# Designing a minibinder for a mycobacterial abortive infection protein-like domain

The target is the abortive infection protein-like C-terminal domain-containing protein from Mycobacteriaceae, possibly just one domain of it.

Target sequence: MTLRSYVDRINSSPDDAPLQVGTGKELDESAARHVLTELLGDYPVSGNFPVTLTSAFTAIGMATPTELPKLDPDPHRAVHQCLFLLATAVNRLRNDAGTGHGRPGPPRKTTELSAAEARLVARATALVAGALLDKLDGG

Starting binder: SLEEYKKVFDKHIKDVKDKGVPEEVIKDLYEMYPIVIELIEKLEWDLSDDEFLELLQNLNRIFERQDRIRRARQ

The predicted pose of the binder on its target:
């Protein structure tokens, strides 16, 4: 089973909590290692998660933060804070691309969204909206 | 600690300069250092000196590859 097929399975089966918890960490690490192996030729399996993740983001050109608020020590609340930041960033990305019916004035378009970026925007939007609705329902 | 990370970083920079690593790679490492420190502090990561050095070595390899690509396109 390829890494891509695992990603697709998680996205299509969000209610299988044991599957999502058990495979999420392994998938993130495997994707990061795959990026590093492809770009550098070799990468030790034993790298720790923070080192591996930072290296992979840097190698593939995905930004790491230059300023970051200190996250809440409660991991549940830290996840809420990250969802808030993600929603804010995605909204800015939509507005810069002109896909969100920008406000009056000239659009601030730097590049058009690639297909991959558009999928990211759609998935992140659904993630945040779903989390809000789940929380409203008592989740 | 931050003091230990700075010592590790300074030694790493000296070592890569002595090996003749391109100045653009060294510039990239200097730009990335405060970003990595921000991640460690704000995400409360507990990296040993060896793990921090491993990250710096990964960044070397990444920036050297990127430098080769840039030069090949010029």
């Amino acid at each position: 089973m390829t890494l891509r097929s695992y990603v697709d399975r998680i996205n299509s089966s969000p209610d299988d909590a044991p599957l999502q918890v058990g495979t999420g960490k392994e998938l993130d690490e495997s994707a990061a290692r795959h990026v590093l192996t492809e770009l550098l030729g070799d990468y030790p399996v034993s790298g720790n998660f923070p080192v591996t993740l930072t290296s992979a983001f840097t190698a593939i050109g995905m930004a790491t933060p230059t300023e970051l608020p200190k996250l809440d020590p409660d991991p549940h609340r830290a996840v809420h804070q990250c969802l808030f930041l993600l929603a804010t960033a995605v909204n800015r990305l939509r507005n810069d691309a002109g896909t969100g019916h920008g406000r009056p004035g000239p659009p601030r378009k730097t590049t058009e969204l690639s297909a991959a970026e558009a999928r990211l925007v759609a998935r992140a939007t659904a993630l945040v909206a779903g989390a809000l609705l789940d929380k409203l329902d008592g989740g | 600690s931050l003091e230990e990370y700075k010592k590790v970083f300074d030694k790493h920079i000296k070592d890569v300069k002595d090996k003749g690593v391109p100045e653009e790679v060294i510039k990239d490492l200097y730009e990335m250092y405060p970003i990595v420190i921000e991640l460690i502090e704000k995400l409360e990561w507990d990296l040993s000196d060896d793990e921090f050095l491993e990250l710096l070595q990964n960044l070397n390899r990444i920036f050297e590859r990127q430098d080769r690509i840039r030069r090949a396109r010029q």

All structures here are computer models, and the binding outcomes drawn from them are predictions rather than measurements.

## Helix 3 and the target's Leu39 and Leu40

The first mutant pairs Phe63Asp with Arg65Ile, and the predicted effect is strongly negative. In the starting binder, Phe63 rests on the target's Thr58, while Arg65 lies against the target's Leu39 and hydrogen bonds to its backbone. Aspartate puts a charge in place of a ring, and an isoleucine side chain cannot donate a hydrogen bond. Either could matter, but the mutant has no reliable pose to inspect. The starting design remains the incumbent, the best so far.

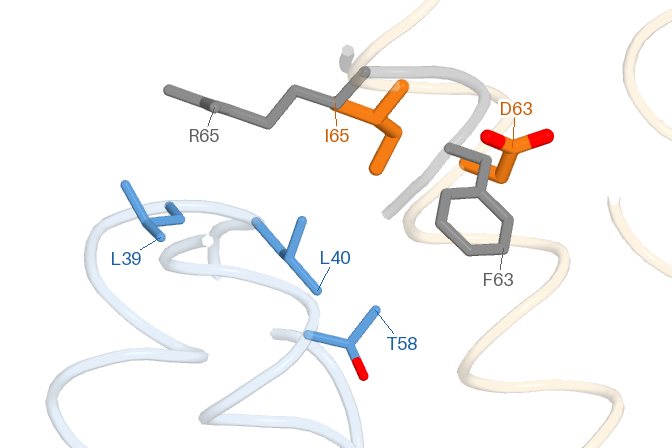
Arg65Ile and Phe63Asp beside the target's Leu39, Leu40 and Thr58, with old side chains in gray, new ones in orange and target residues in blue. Only one of the repeated predictions is pictured each time, with dashes for its possible hydrogen bonds; the discussion ignores those that don't recur across predictions.

With Glu38Ala, Glu51Asn and Phe63His, the binder is far less likely to bind, by the model. The incumbent's Glu38 touches the target's Glu67 and hydrogen bonds to the backbone of Leu68, and its Glu51 hydrogen bonds to the target's Asn48. The mutant removes both carboxylates and makes the ring at 63 more polar. Its placement is too uncertain to show which change hurts.

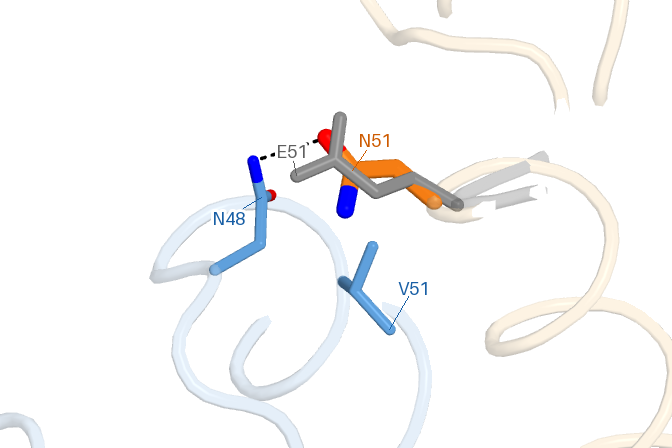
Glu51Asn near the target's Asn48 and Val51.

Glu38Asn together with Arg61Leu is predicted to improve binding. Arg61, on helix 3, touches the target's Leu40 and hydrogen bonds to the backbones of Leu40 and Asp42. Leucine gives up those bonds but packs against both Leu40 and Tyr43. On helix 2, Asn38 only grazes the target's Thr66 to Leu68, and the binder's Glu54 also leaves the target's Val51. Better nonpolar packing may outweigh these losses, or it may help to remove an acid from beside the target's Glu67. Both mutations pass into the new incumbent.

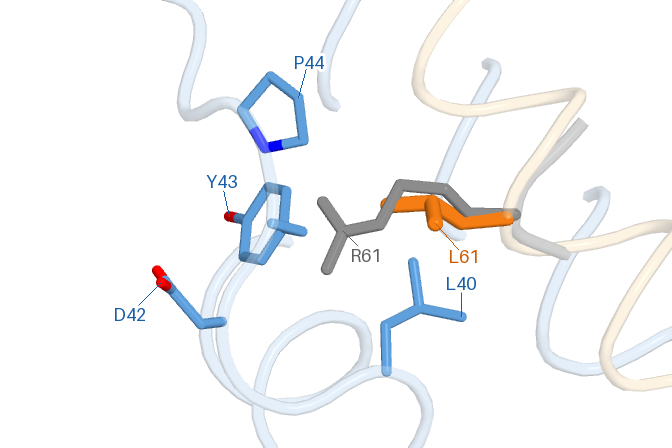
Arg61Leu among the target's Leu40, Asp42, Tyr43 and Pro44.

Adding Asn38Ser, Leu47Tyr and Arg65Met is predicted to be very damaging, and the model cannot settle on a complex. Asn38 has little contact to lose, but Leu47, in the binder's loop before helix 3, sits on the target's Val51, where tyrosine may be too bulky. Methionine keeps much of arginine's length at 65 but cannot replace its bond to the target's backbone.

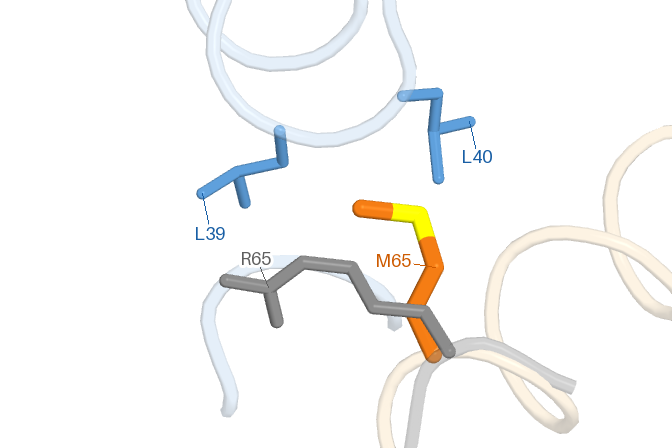
Arg65Met near the target's Leu39 and Leu40, with the mutant laid onto the earlier design's pose.

## Around the target's Asn48 and Pro65

Leu2Lys, Glu51Asp and Asn60Leu are predicted to be tolerated, with essentially no change. Binder positions 2 and 60 make no lasting contact with the target before or after. Asp51 touches and hydrogen bonds to the target's Asn48 just as Glu51 does, so a shorter acid seems able to do the same job. With nothing gained, the incumbent stays.

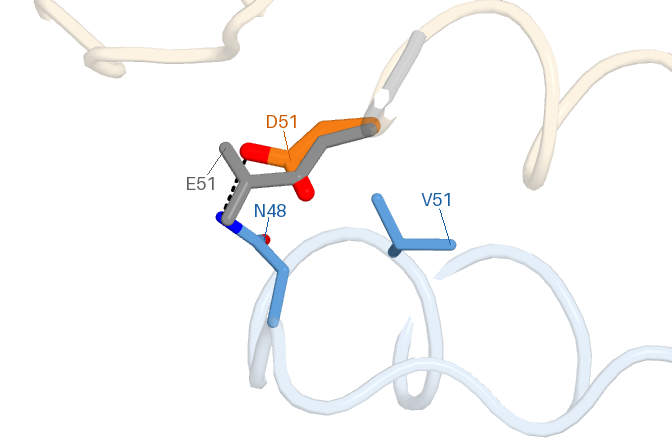
Glu51Asp beside the target's Asn48 and Val51.

The combination of Met32Ile, Leu39Thr and Arg65His is predicted to impair binding severely. In the incumbent, Met32 just brushes the target's Thr54, Thr58 and Thr64, and the binder's Leu39 packs against the target's Pro65. Threonine offers that proline less nonpolar surface, and histidine lacks arginine's reach at 65. These are only candidate causes, since no dependable pose emerges.

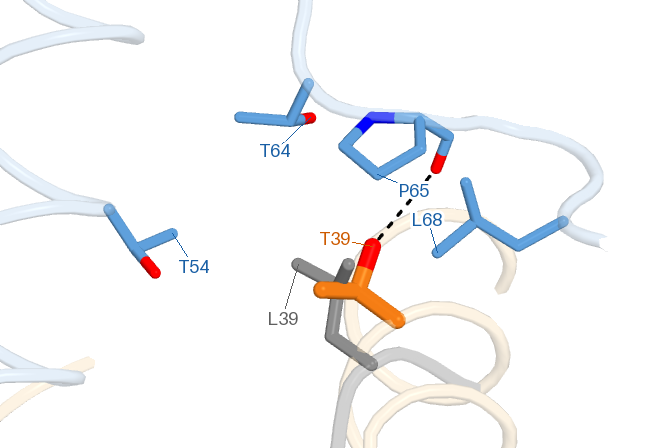
The binder's Leu39Thr near the target's Thr54, Thr64, Pro65 and Leu68.

For Leu39Val with Lys42Met, the predicted effect is sharply negative. Val39 still reaches the target's Pro65. The binder's Lys42 lies along the target's Leu68 and Lys70 and hydrogen bonds to the Leu68 backbone, whereas methionine only touches Glu67 and Leu68. The neighboring binder residue, Leu43, also loses the target's Leu71. Together these changes suggest that helix 2 holds this target loop more loosely.

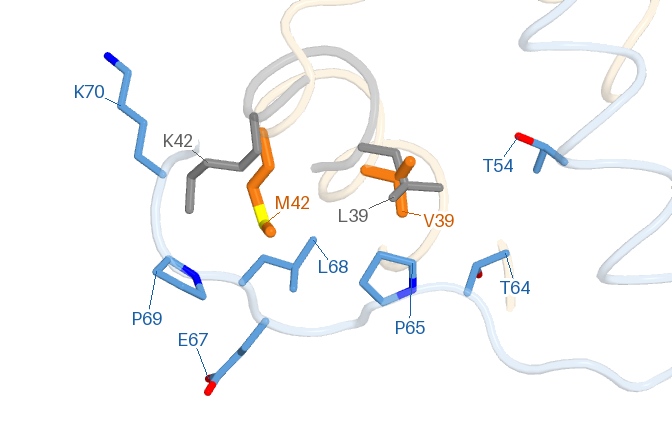
Lys42Met and Leu39Val by the target's Thr54, Thr64, Pro65 and Glu67 to Lys70.

A mutant carrying Trp45Tyr, Glu51Thr and Leu55Met is much less likely to bind, by the model. The incumbent's Trp45 covers the target's Pro50, and its Leu55 fits against the target's Val51 and Thr54. A smaller ring and a more flexible chain could weaken this nonpolar patch, while threonine may be too short to bond with the target's Asn48. The modeled complex is too uncertain to check either idea.

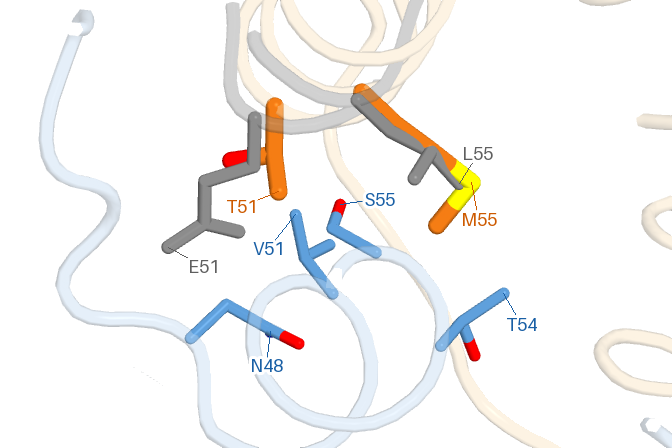
Leu55Met and Glu51Thr near the target's Asn48, Val51, Thr54 and Ser55.

## Helix 3 against the target's Val51 to Ala59

Leu55Phe, Leu61Phe and Phe63Leu together are predicted to do great damage, leaving no trustworthy pose. Rings replace the leucines that meet the target's Val51 and Thr54 and its Leu40 and Tyr43, while the ring on its Thr58 is removed. All the new side chains are hydrophobic, which suggests that shape matters here as well as nonpolar character.

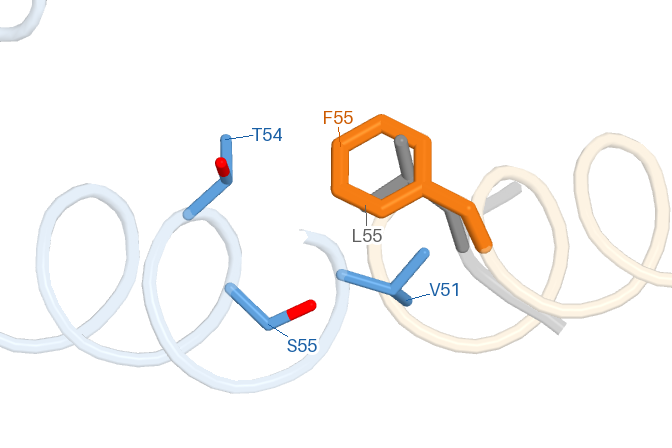
Leu55Phe beside the target's Val51, Thr54 and Ser55.

The predicted effect of Leu59Ile with Arg65Glu is heavily negative. The binder's Leu59 packs on the target's Thr58, and isoleucine branches closer to the backbone, which alters the fit and suits a helix less well. Glutamate reverses the charge at 65 and cannot donate a hydrogen bond to the backbone of the target's Leu39. The model finds no convincing arrangement, so neither mutation can be singled out.

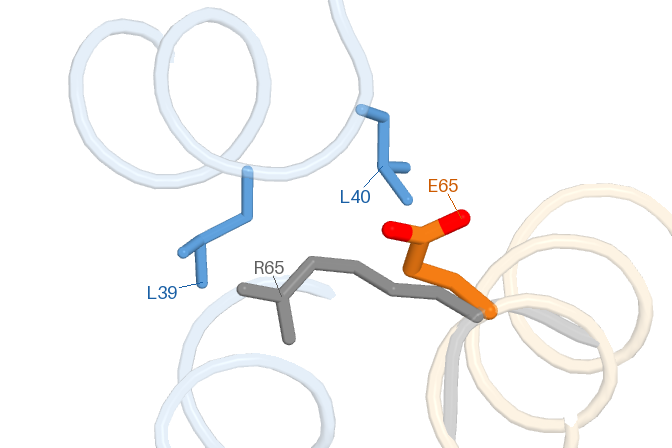
Arg65Glu near the target's Leu39 and Leu40.

Leu43Met, Glu51Thr and Ile62Val are predicted to impair binding. The binder's Ile62 nestles among the target's Leu40, Ser55, Thr58 and Ala59, and valine, one carbon smaller, no longer reaches Ser55. Met43 keeps the target's Leu71 but loses Leu68, and Thr51 touches the target's Asn48 without a hydrogen bond.

Elsewhere, the binder's Leu47 and Glu54 lose touch with the target's Val51 and Ser46, respectively, and its Asn58 stops bonding to Ser55. A new contact between Arg65 and the target's Leu40 apparently does not make up for this general loosening.

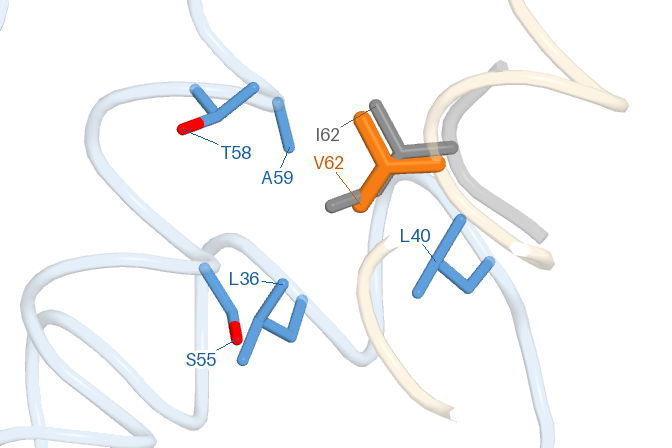
Ile62Val among the target's Leu36, Leu40, Ser55, Thr58 and Ala59.

## Helix 2 and the target's Thr64 to Leu68

Combining Asn38Arg, Leu39Ala and Leu61Arg makes the binder far less likely to bind, by the model. Arg38 gains a hydrogen bond to the backbone of the target's Thr66, Arg61 recovers its bonds to the target's Leu40 and Asp42, and Glu54 returns to the target's Val51. However, position 61 loses the target's Tyr43, and Ala39 leaves Pro65 and scarcely reaches Leu68. The added hydrogen bonds seem a poor exchange for the lost packing.

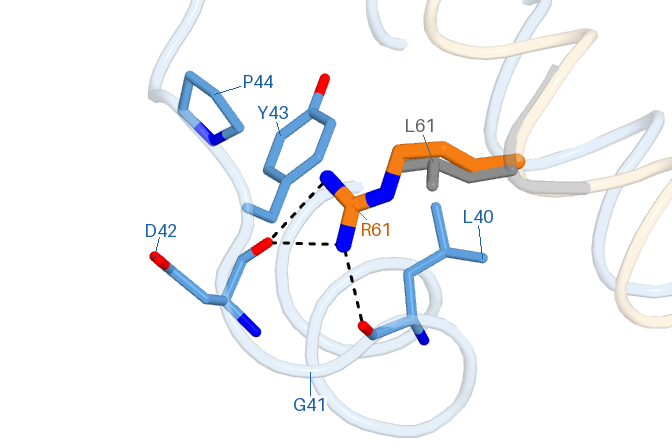
Leu61Arg beside the target's Leu40, Gly41, Asp42, Tyr43 and Pro44.

Met32Lys, Leu39Phe and Glu51Asp are predicted to be advantageous. Where methionine made only glancing contact, Lys32 lies against the target's Thr58 and hydrogen bonds to Thr58 and Thr64, whose hydroxyl groups suit an amine. Phe39 keeps the target's Pro65 and extends to Thr54 and Thr64, apparently filling space that leucine left open. Asp51 retains the bond to the target's Asn48, as it did in the earlier neutral mutant. The gain therefore probably comes from position 32, position 39 or both. This mutant becomes the incumbent, with all three mutations.

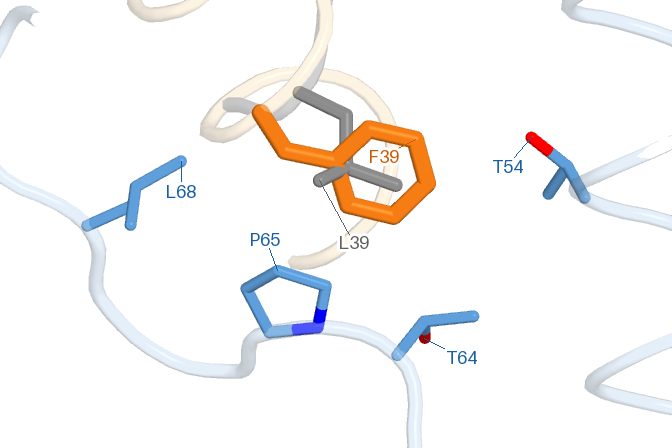
Leu39Phe by the target's Thr54, Thr64, Pro65 and Leu68.

## Around the target's Thr54, Ser55 and Thr58

Asn58Lys with Leu59Met is predicted to impair binding greatly. The binder's Asn58 sits against the target's Ser55 and hydrogen bonds to it, a close arrangement that a long, charged lysine may not reproduce. Methionine also changes the shape presented to the target's Thr58. With no credible pose for the mutant, both explanations remain tentative.

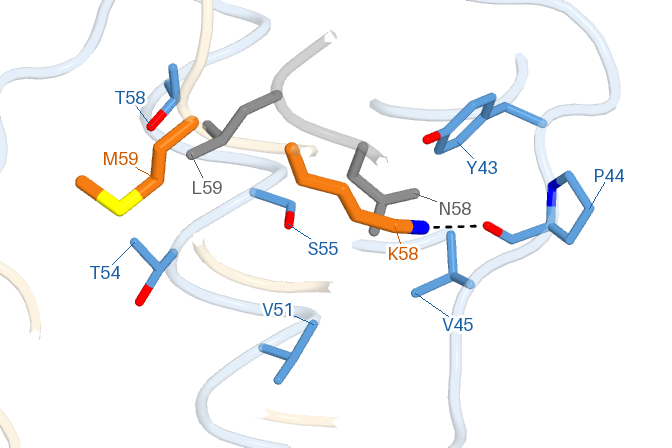
Asn58Lys and Leu59Met near the target's Tyr43, Val51, Thr54, Ser55 and Thr58.

Asn58Leu and Phe63Trp have a strongly negative predicted effect. Leu58 packs on the target's Tyr43 and Ser55 but cannot hydrogen bond to the serine, and the larger Trp63 fails to keep hold of the target's Thr58. The binder's Arg65 gains the target's Leu40, but Lys32 loses its hydrogen bonds and Leu47 leaves the target's Val51. Such distant losses suggest that the binder shifts as a whole.

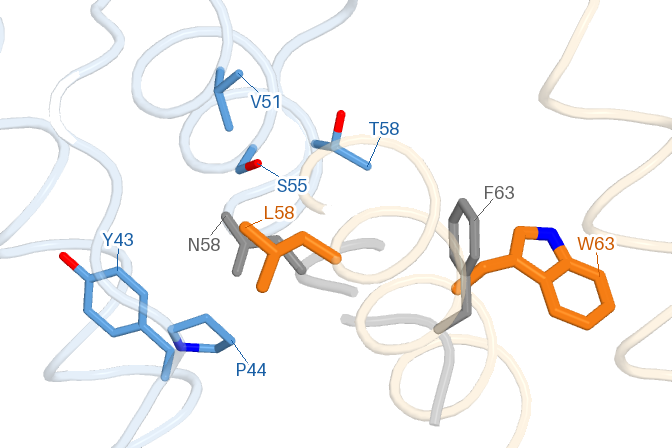
Asn58Leu and Phe63Trp near the target's Tyr43, Pro44, Val51, Ser55 and Thr58.

Introducing Asp51Leu, Leu59Phe and Arg65Tyr is predicted to be highly damaging. Leu51 touches the target's Asn48, and Tyr65 touches the target's Leu39 and Leu40, but neither keeps its predecessor's hydrogen bond. Phe59 meets the target's Thr54 instead of Thr58, and the binder's Leu61 comes off the target's Leu40. Extra hydrophobic bulk appears to cost polar contacts while disturbing the existing packing.

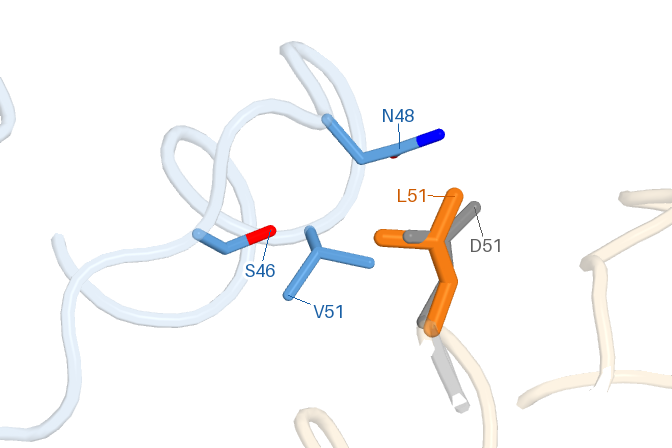
Asp51Leu beside the target's Ser46, Asn48 and Val51.

With Phe39Met and Ile62Thr, the model makes binding much less likely and cannot place the binder with confidence. Methionine lacks the broad ring that spans the target's Thr54, Thr64 and Pro65. Threonine is smaller than isoleucine and brings a hydroxyl into the largely nonpolar site by the target's Leu40 and Ala59. Either could explain the loss, and the incumbent is kept.

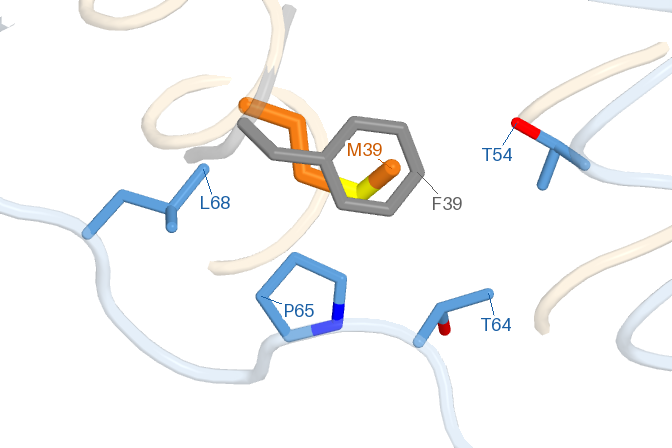
Phe39Met near the target's Thr54, Thr64, Pro65 and Leu68.

## The complete interface

The best design overall carries Met32Lys, Glu38Asn, Leu39Phe, Glu51Asp and Arg61Leu. It is predicted to bind better than the starting design, and its interface is modeled with confidence. In this model, the binder's Asn38 hydrogen bonds to the backbone of the target's Leu68, while Lys42 only packs along that loop.

Final binder: SLEEYKKVFDKHIKDVKDKGVPEEVIKDLYEKYPIVINFIEKLEWDLSDDDFLELLQNLNLIFERQDRIRRARQ

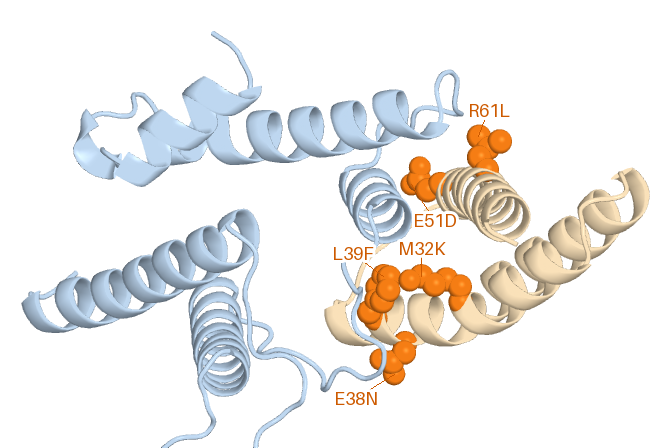
The whole final complex, with the target in pale blue, the binder in pale orange and the side chains that differ from the start as orange spheres.

## What this target wants from a binder

Every mutant changes several residues, so preferences at single positions are inferences.

On binder helix 2 and the following loop, the predictions favor lysine at 32 for the target's Thr58 and Thr64, and phenylalanine at 39 against its Thr54, Thr64 and Pro65. Asn38, Lys42 and Leu43 follow the target's loop from Leu68 to Leu71, and Glu44 forms a salt bridge with its Lys70. Large nonpolar side chains, Trp45 and Leu47, cover the target's Pro50 and Val51.

On helix 3, they favor closely fitted hydrophobic residues: leucine at 55 and 59, isoleucine at 62 and phenylalanine at 63 along the target's Val51 to Ala59, and leucine at 61 against its Leu40 and Tyr43. The preferred polar partners are an acid at 51 for the target's Asn48, asparagine at 58 for its Ser55, and arginine at 65 for the backbone of its Leu39.

The predictions disfavor shrinking binder positions 39 or 62, putting rings at 55, 59 or 61, and replacing Phe63 or those polar partners, even with residues that add nonpolar contact.